# Side-chain swaps in a minibinder for a Setaria protein

The target was the retrotransposon Copia-like N-terminal domain-containing protein from Setaria.

Target sequence: MWPLEVTSPIQPPPNNRWYHKEHQQVLKVEVLVEQAQPPHFDGISYAKWKSSMREYLMAINAAFWNFVSVGITFPPEDATLSQDQALDFQHNYQALHLIKSSLCAKEFDKVDGLQSAKEVWDTLFINHQGT

Starting binder: RARAILTFMEDLYALVNDIETFQEAGKYIQRIVRADAEGNDEEIDELLDQIANIPGMDPRRVRRVVREFMRRLRRR

The predicted pose of the binder on its target:
């Protein structure tokens, strides 16, 4: 459980933590367990955070950045979900979670409830234009 | 049904606080999607029982999310 071991130097909402996978300690994959802490956004240094966060997402999985930049289309309510669609949404929610977990409480509150990584990213961009 | 599964994914991932737990939960989601496509309700039930035991997640909150998922899925 997240007993509290928030990603220590980065203080997102208490439920945000990033830790290693013991058996997935491979440098070639997007999972970089020793470097799993997302860069923290303090609400002030947006340009630095944006660049670092993009690099962080791409290092874990290039698909994350694709869903952040291009977005994802939700299927109709009655559609059958394919394995490929489920994987796409898994990546979208994973990227969404990583971005949200990087945010200080005030910035998190502004994007809480958004359901796509692109919506969160674009909202932060709009809110911080000119910074 | 796609939206029931997507709602489950969103709700479940909101409970996850580290990449390792996130990836483990994702493995269960993929198995659930496959079992759903195959009509294997028994496997879905087994997977949902196991998913509450993933280290790093609060079992009470997970079971609440699972119950809502089952409600949405089984109304069909």
């Amino acid at each position: 459980m997240w007993p509290l071991e928030v990603t220590s130097p980065i203080q997102p909402p208490p439920n945000n933590r990033w830790y290693h996978k013991e058996h997935q300690q491979v440098l070639k994959v997007e999972v970089l367990v020793e470097q799993a802490q997302p860069p923290h956004f303090d609400g002030i240094s947006y340009a630095k955070w944006k660049s670092s966060m993009r690099e962080y997402l791409m290092a874990i999985n290039a698909a994350f950045w694709n869903f952040v930049s291009v977005g994802i289309t939700f299927p109709p309510e009655d559609a059958t979900l394919s394995q490929d669609q489920a994987l796409d949404f898994q990546h979208n929610y994973q990227a969404l979670h990583l971005i949200k977990s990087s945010l200080c409480a005030k910035e998190f509150d502004k994007v809480d409830g958004l359901q796509s990584a692109k919506e969160v990213w674009d909202t932060l961009f709009i809110n911080h234009q000119g910074t | 049904r796609a939206r029931a599964i997507l709602t489950f994914m969103e709700d479940l991932y909101a409970l996850v606080n580290d990449i390792e737990t996130f990836q483990e939960a994702g493995k269960y989601i993929q198995r659930i999607v496959r079992a759903d496509a195959e009509g294997n309700d028994e496997e879905i039930d087994e997977l949902l029982d196991q998913i509450a035991n993933i280290p790093g997640m609060d079992p009470r909150r997970v079971r609440r999310v699972v119950r809502e998922f089952m409600r949405r899925l089984r109304r069909r």

All structures and binding effects here are model predictions, and experiments might show otherwise.

## Trial 1: M9I/M57W

In the starting binder, the initial baseline, M9 of helix 1 lay against target A86, F89, Q90 and Y93. M57, in a loop, had no lasting contact. Predicted affinity decreased with these swaps, and they were dropped. The variant could not be placed reliably. Branched isoleucine may have fitted less well than flexible methionine, although the tryptophan could also have been responsible.

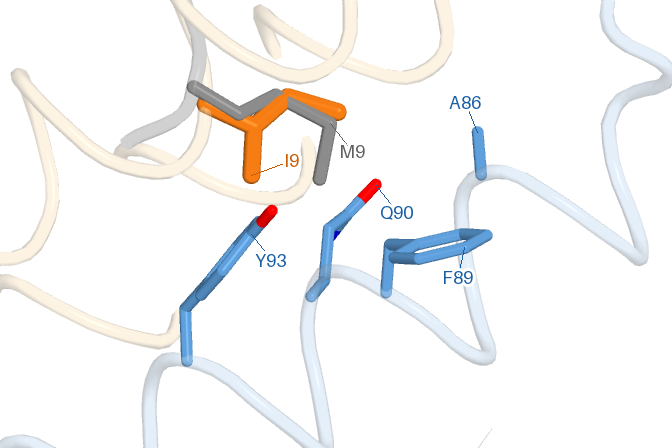
M9I beside target A86, F89, Q90 and Y93, with the old side chain gray, the new one orange and target residues blue. Here and below, any dashes link polar atoms that lie close in one sampled model; a bond that most other predictions lack is treated as absent in the text.

## Trial 2: R1E/A2E

Binder R1 grazed target E77, D78 and A79, while A2 touched A79 and L81 and shared a backbone hydrogen bond with A79. A large decrease in predicted affinity followed, leaving the baseline unchanged. No dependable pose emerged. The glutamates probably brought unwelcome negative charge toward the acidic target loop.

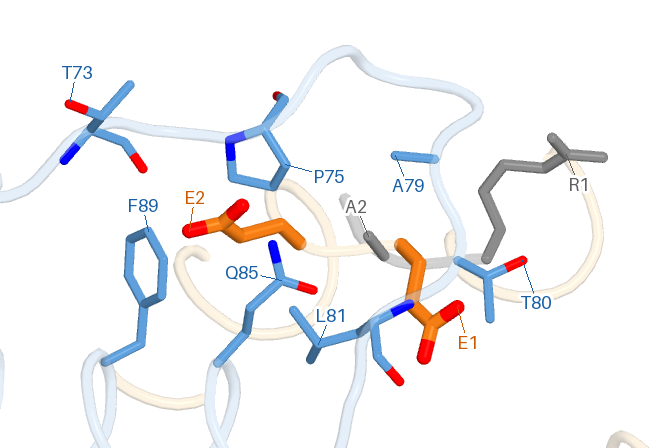
R1E/A2E laid onto the earlier pose, near target P75, A79 and L81.

## Trial 3: Y13A/V16R/E20S

Binder Y13 rested on target Q90 and Y93, the backbone of V16 hydrogen-bonded to target H97, and E20 sat near the like charge of target E22. Predicted affinity was essentially unchanged, so the baseline stayed. All the new side chains made only glancing contact. Binder I19 gained packing on target E34, F64 and Q94, perhaps offsetting the missing ring and contacts lost by binder F22, Q30 and V33.

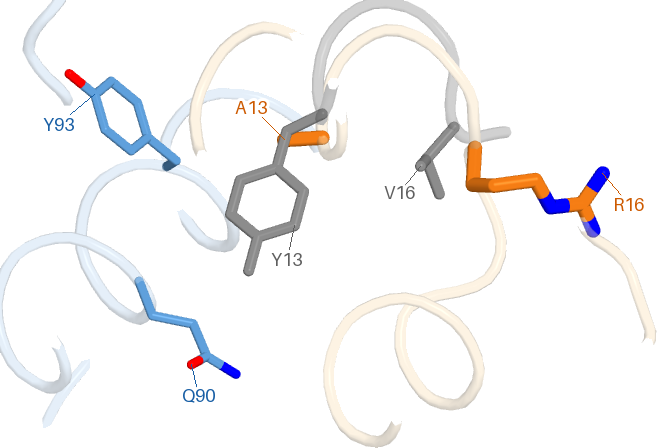
Y13A/V16R with target Q90 and Y93.

## Trial 4: Q30W/G56Y/R76N

Q30, in binder helix 2, hydrogen-bonded to target Q90 and, through its backbone, to Q83. Binder G56 and R76 had no regular partners. The swaps decreased predicted affinity and were discarded. The binding mode became uncertain. Replacing an amide with a bulky indole may have disrupted the bond to Q90, but the other swaps could have contributed.

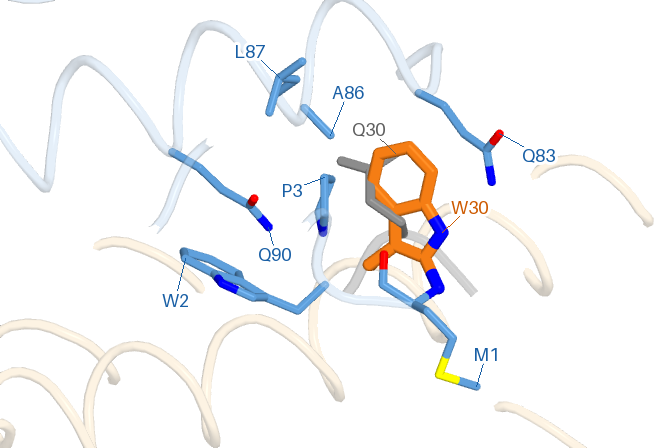
Q30W near target Q83, A86, L87 and Q90.

## Trial 5: A2V/E10D

Binder A2 lay against target A79 and L81. E10, farther along helix 1, touched target Y93 and Q115 and hydrogen-bonded to the latter. Predicted affinity increased greatly, and this variant became the baseline.

The binder shifted, with V2 covering target P75, E77, A79 and L81. D10 kept Y93 and hydrogen-bonded to target H97 through both side chain and backbone. Binder Y13 gained a hydrogen bond to target Q94 and F22 reached L98, while V16 and F22 lost their hold on H97. Valine plausibly filled the loop better and the shorter acid suited the histidine, though their contributions could not be separated.

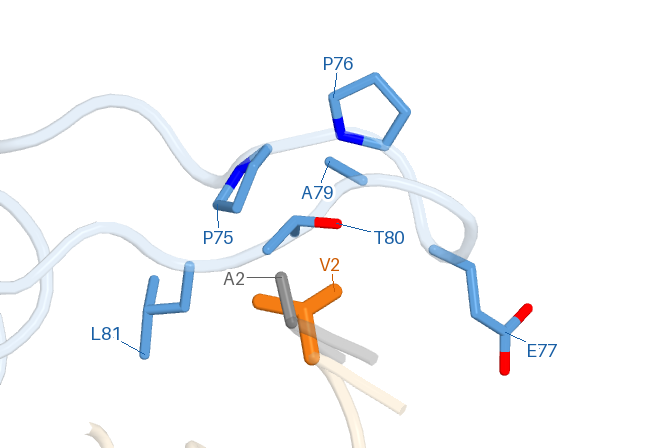
A2V against target P75, E77, A79 and L81.

## Trial 6: Y13F/F22S/V33H

Binder Y13 packed against target Q90, Y93 and Q94, hydrogen-bonding to Q94. In helix 2, F22 touched target Q94 and L98, and V33 touched L81 and A86. Together the swaps increased predicted affinity, and all were carried forward.

F13 gave up the hydrogen bond but extended its packing to target H97, while S22 bonded to Q94 through side chain and backbone. H33 retained valine's neighbors and added hydrogen bonds to target Q83 and the L81 backbone. The gain may have come from sharing the work differently, with a nonpolar ring on helix 1 and polar groups on helix 2.

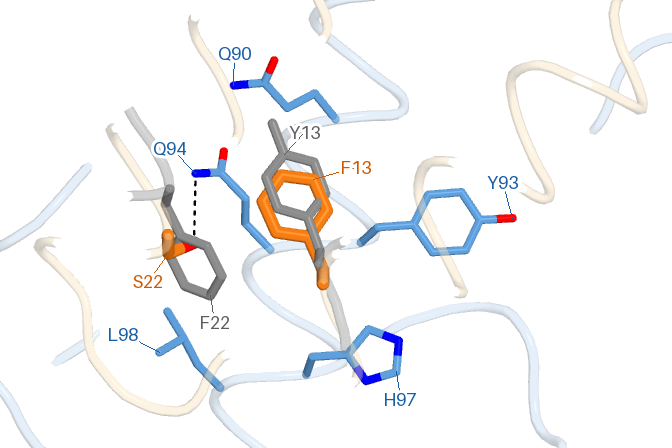
Y13F/F22S with target Q90, Y93, Q94, H97 and L98.

## Trial 7: I19L/V62A

Binder I19, in helix 2, leaned on target I60, whereas V62 in helix 4 made no persistent contact. Predicted affinity decreased sharply, and neither swap was kept. The pose moved, putting L19 against a different patch, target P75, L81 and F89. Binder L6 lost target Y93, and M9 lost A86 and Q90. Leucine's different branching may have favored this arrangement, or the smaller residue at 62 may have altered the binder's own packing.

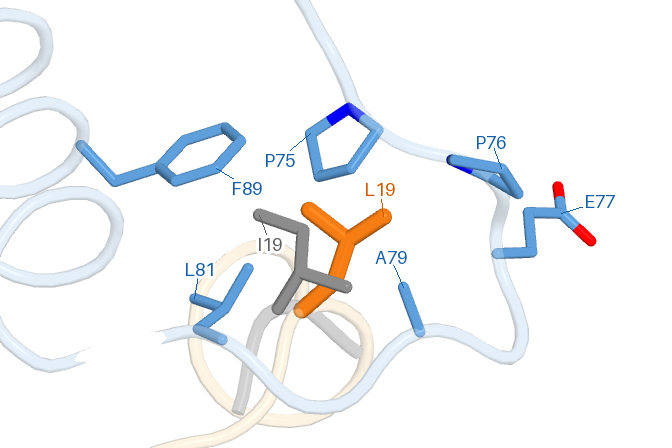
I19L near target P75, L81 and F89, with the old binder laid onto the new pose.

## Trial 8: S22M/Q30N

Binder S22 hydrogen-bonded to target Q94. Q30 lay along target A86, L87 and Q90, bonding to Q90 and the A86 backbone. The result was a decrease in predicted affinity, so the baseline stood. M22 kept the backbone bond and packed on target Q94, H97 and L98, but N30 only brushed L87 and Q90. Asparagine was probably too short to reach glutamine's partners.

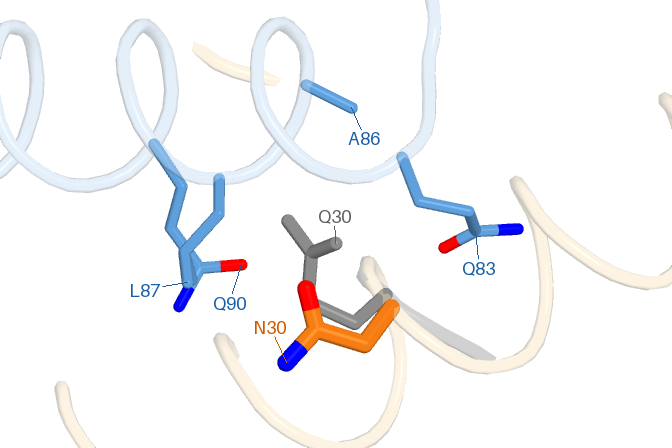
Q30N beside target Q83, A86, L87 and Q90.

## Trial 9: F13Q/A14G

The ring of binder F13 met target Q90, Y93, Q94 and H97, and neighboring A14 also touched H97. This pair was rejected after a steep decrease in predicted affinity. No credible pose was found. Glutamine removed aromatic surface and glycine tends to loosen helices, so either could have unsettled this end of helix 1.

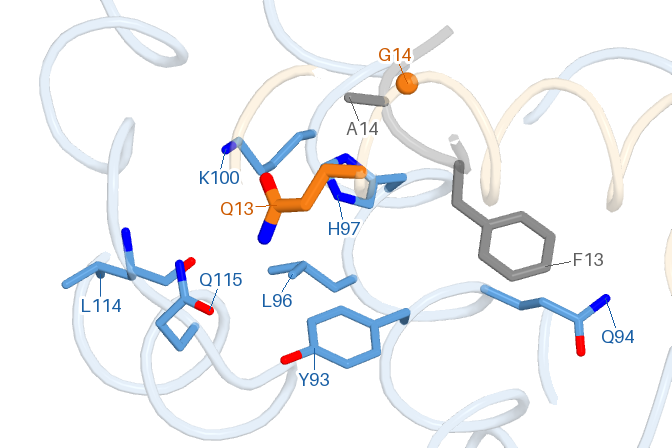
F13Q/A14G laid onto the earlier pose, near target Y93, Q94 and H97.

## Trial 10: F13Y/N17D

Binder F13 again started against target Q90, Y93, Q94 and H97, while N17, in the following loop, skimmed A36, Q37, P38 and S101. Predicted affinity decreased greatly, and the baseline was retained. In a shifted pose, Y13 packed only on target Q90, D17 had no stable partner, and binder V2, L6 and A14 lost contacts. Earlier baselines had accommodated tyrosine, so any difficulty with its hydroxyl probably depended on the accompanying residues.

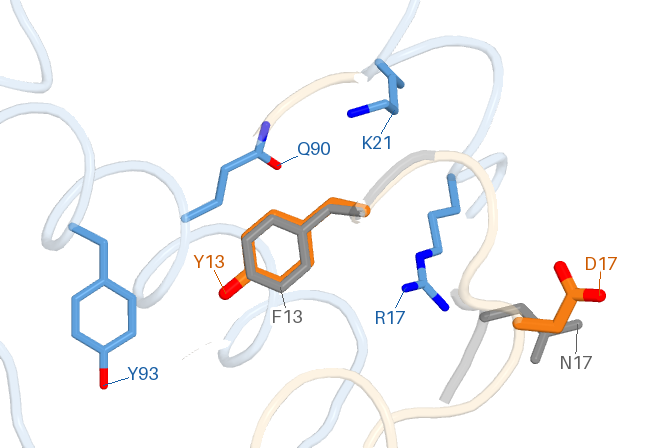
F13Y/N17D with target R17, K21, Q90 and Y93, the old binder laid onto the new pose.

## Trial 11: M9F/V16I/D18R

Binder M9 nestled among target A86, F89, Q90 and Y93. In the loop, V16 lightly touched target H97 and S101, and D18 did the same at A36, Q37 and L98. The swaps brought a large decrease in predicted affinity and were abandoned. The complex had no well-defined arrangement. A rigid ring may have been awkward in methionine's place, though the charge reversal at 18 was another candidate.

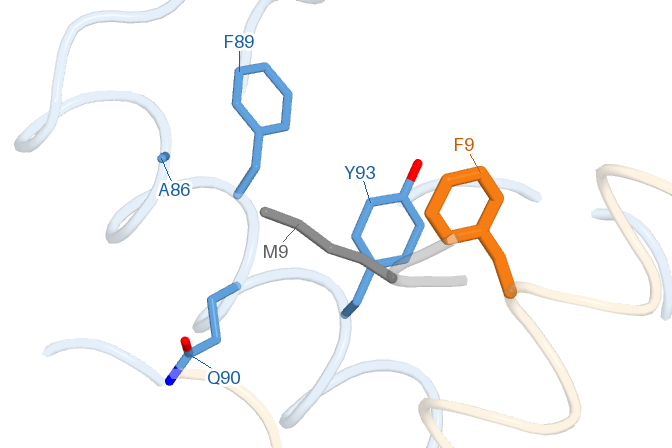
M9F laid onto the earlier pose, among target A86, F89, Q90 and Y93.

## Trial 12: N17D/Q23H

Both binder residues were peripheral, N17 skirting target A36, Q37, P38 and S101, and Q23 skirting I60 and Q94. Predicted affinity held about steady, as did the baseline. D17 and H23 remained at the fringe, which probably explained the tolerance. Since N17D was accepted here, F13Y became the likelier cause of the decrease in trial 10.

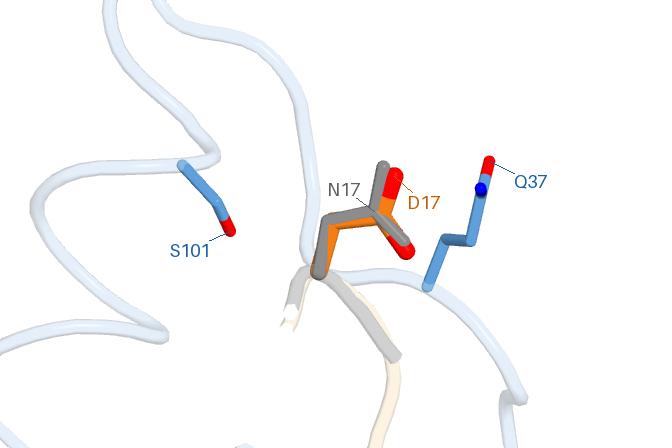
N17D near target Q37 and S101.

## Trial 13: D18E/I19V/Q23S

Binder I19 packed against target I60, flanked by D18 and Q23, which only grazed the target. Though chemically modest, the swaps decreased predicted affinity greatly and were not adopted. The variant lacked a trustworthy pose. Valine may have fallen short of I60. Both combinations that altered I19 had now fared poorly, but neither isolated it.

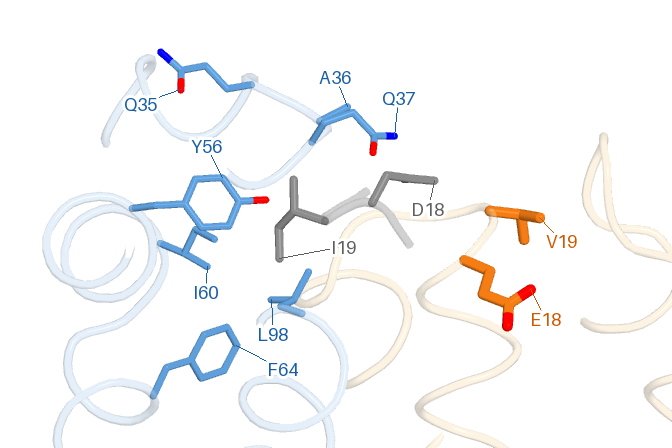
D18E/I19V laid onto the earlier pose, near target Q37, I60, F64 and L98.

## Trial 14: S22M/A37Q

Binder S22 hydrogen-bonded to target Q94, while A37, farther along helix 2, had no consistent contact. Predicted affinity increased, making this the new baseline.

M22 preserved the backbone bond to Q94 and packed on target F64, Q94 and L98. Q37 reached the backbone of target L81 with a hydrogen bond, although binder A14 lost target H97. Nonpolar burial and the added bond could both have helped. S22M had also appeared in trial 8, so the difference pointed to its partner swaps, with Q30N the probable liability there.

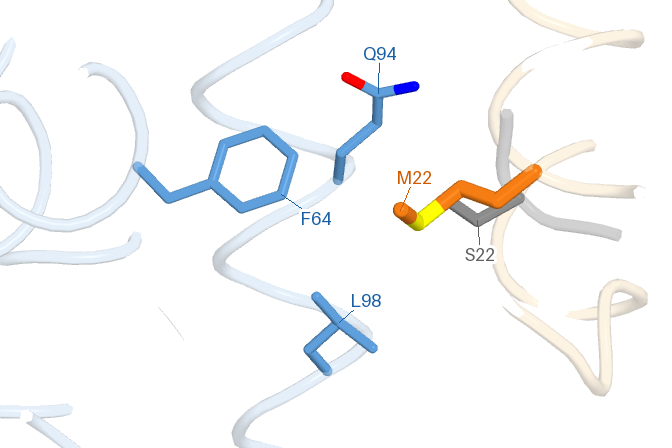
S22M against target F64, Q94 and L98.

## Trial 15: V2H/L6Y/D10L

Along binder helix 1, V2 touched target P75, E77 and L81, and L6 touched F74, F89 and Y93. D10 lay on target Y93 and hydrogen-bonded to H97 and Q115. Predicted affinity decreased drastically, so the baseline remained. No convincing placement was obtained. Larger rings may have crowded the nonpolar sites, and leucine could not supply aspartate's side-chain hydrogen bonds.

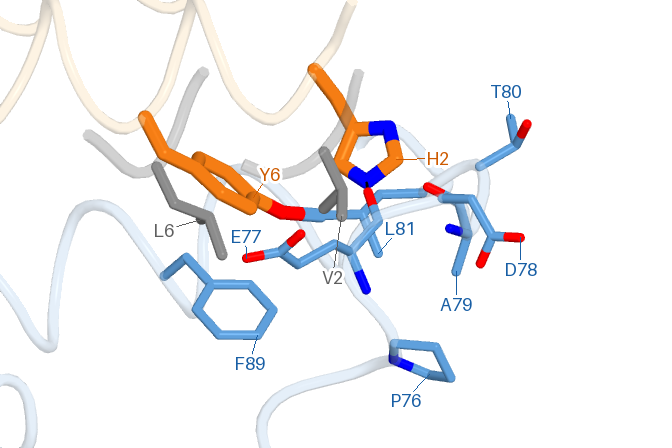
V2H/L6Y near target P76, E77, L81 and F89.

## Trial 16: V2N/M9L/F13L

Binder V2 sat against the target loop around P75 and L81, M9 against A86, F89, Q90 and Y93, and F13 against Q90, Y93, Q94 and H97. These swaps decreased predicted affinity and were set aside. N2 hydrogen-bonded to the backbone of target P76, E77 and A79, but L9 lost A86, L13 lost Q90, and binder M22 left target F64. The new bonds, which carry a cost in shed water, apparently did not make up for the reduced packing.

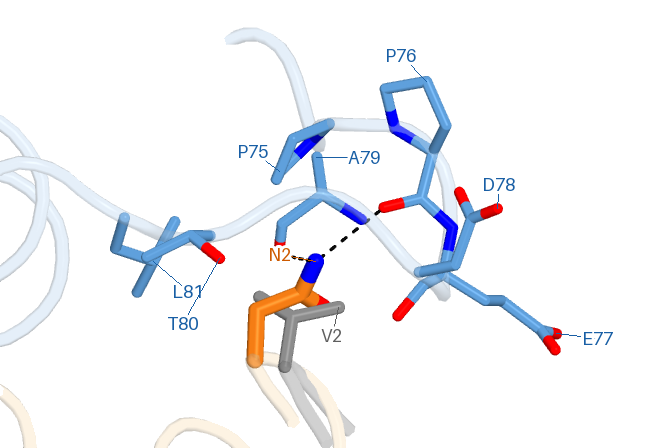
V2N beside target P76, E77, A79 and L81.

## Trial 17: E20D/G26R

In binder helix 2, E20 had no enduring contact and G26 just brushed target Q90 and Q94. A large decrease in predicted affinity ruled out the pair. The pose could not be established. Arginine may have found too little room where glycine let the helices approach closely, although the effect of E20D was not separated.

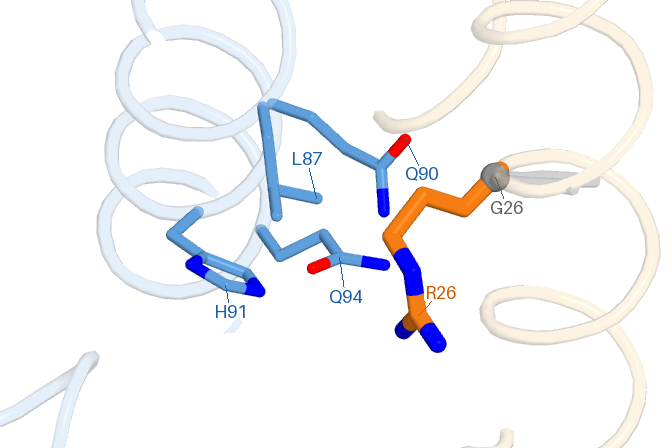
G26R laid onto the earlier pose, near target L87, Q90, H91 and Q94.

## The resulting design

The best design was that of trial 14, carrying A2V/E10D/Y13F/F22M/V33H/A37Q. Its predicted affinity was far higher than that of the starting binder, and its interface was modelled with confidence.

Final binder: RVRAILTFMDDLFALVNDIETMQEAGKYIQRIHRADQEGNDEEIDELLDQIANIPGMDPRRVRRVVREFMRRLRRR

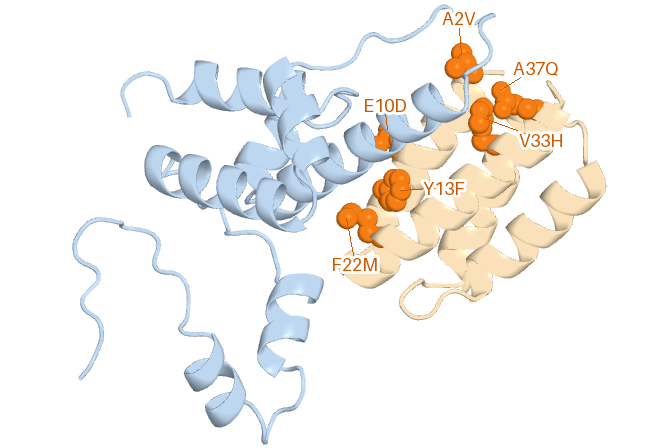
The whole final complex, with the target pale blue, the binder pale orange and side chains that differ from the start as orange spheres.

## What this target wanted from a binder

On binder helix 1, the predictions favored a largely nonpolar face: compact V2 against target P75 and L81, L6 among F74, F89 and Y93, flexible M9 reaching from A86 to Y93, and aromatic F13 between Q90 and H97. Beside them, a short acid at binder position 10 bonded to target H97 and Q115.

On helix 2, they favored hydrophobic I19 against target I60 and M22 against F64 and L98, with room left at binder G26. Polar side chains with enough reach completed the interface, binder Q30 bonding to target Q90 and the A86 backbone, and binder H33 and Q37 to the target L81 backbone.

The predictions disfavored combinations that put acids at the binder's N-terminus, added bulk at positions 6 or 26, replaced M9, I19 or Q30, or changed F13 once it was in place. Peripheral positions 17 and 23 tolerated some change. Because every trial combined swaps, these preferences were firmer for the combinations than for any single residue.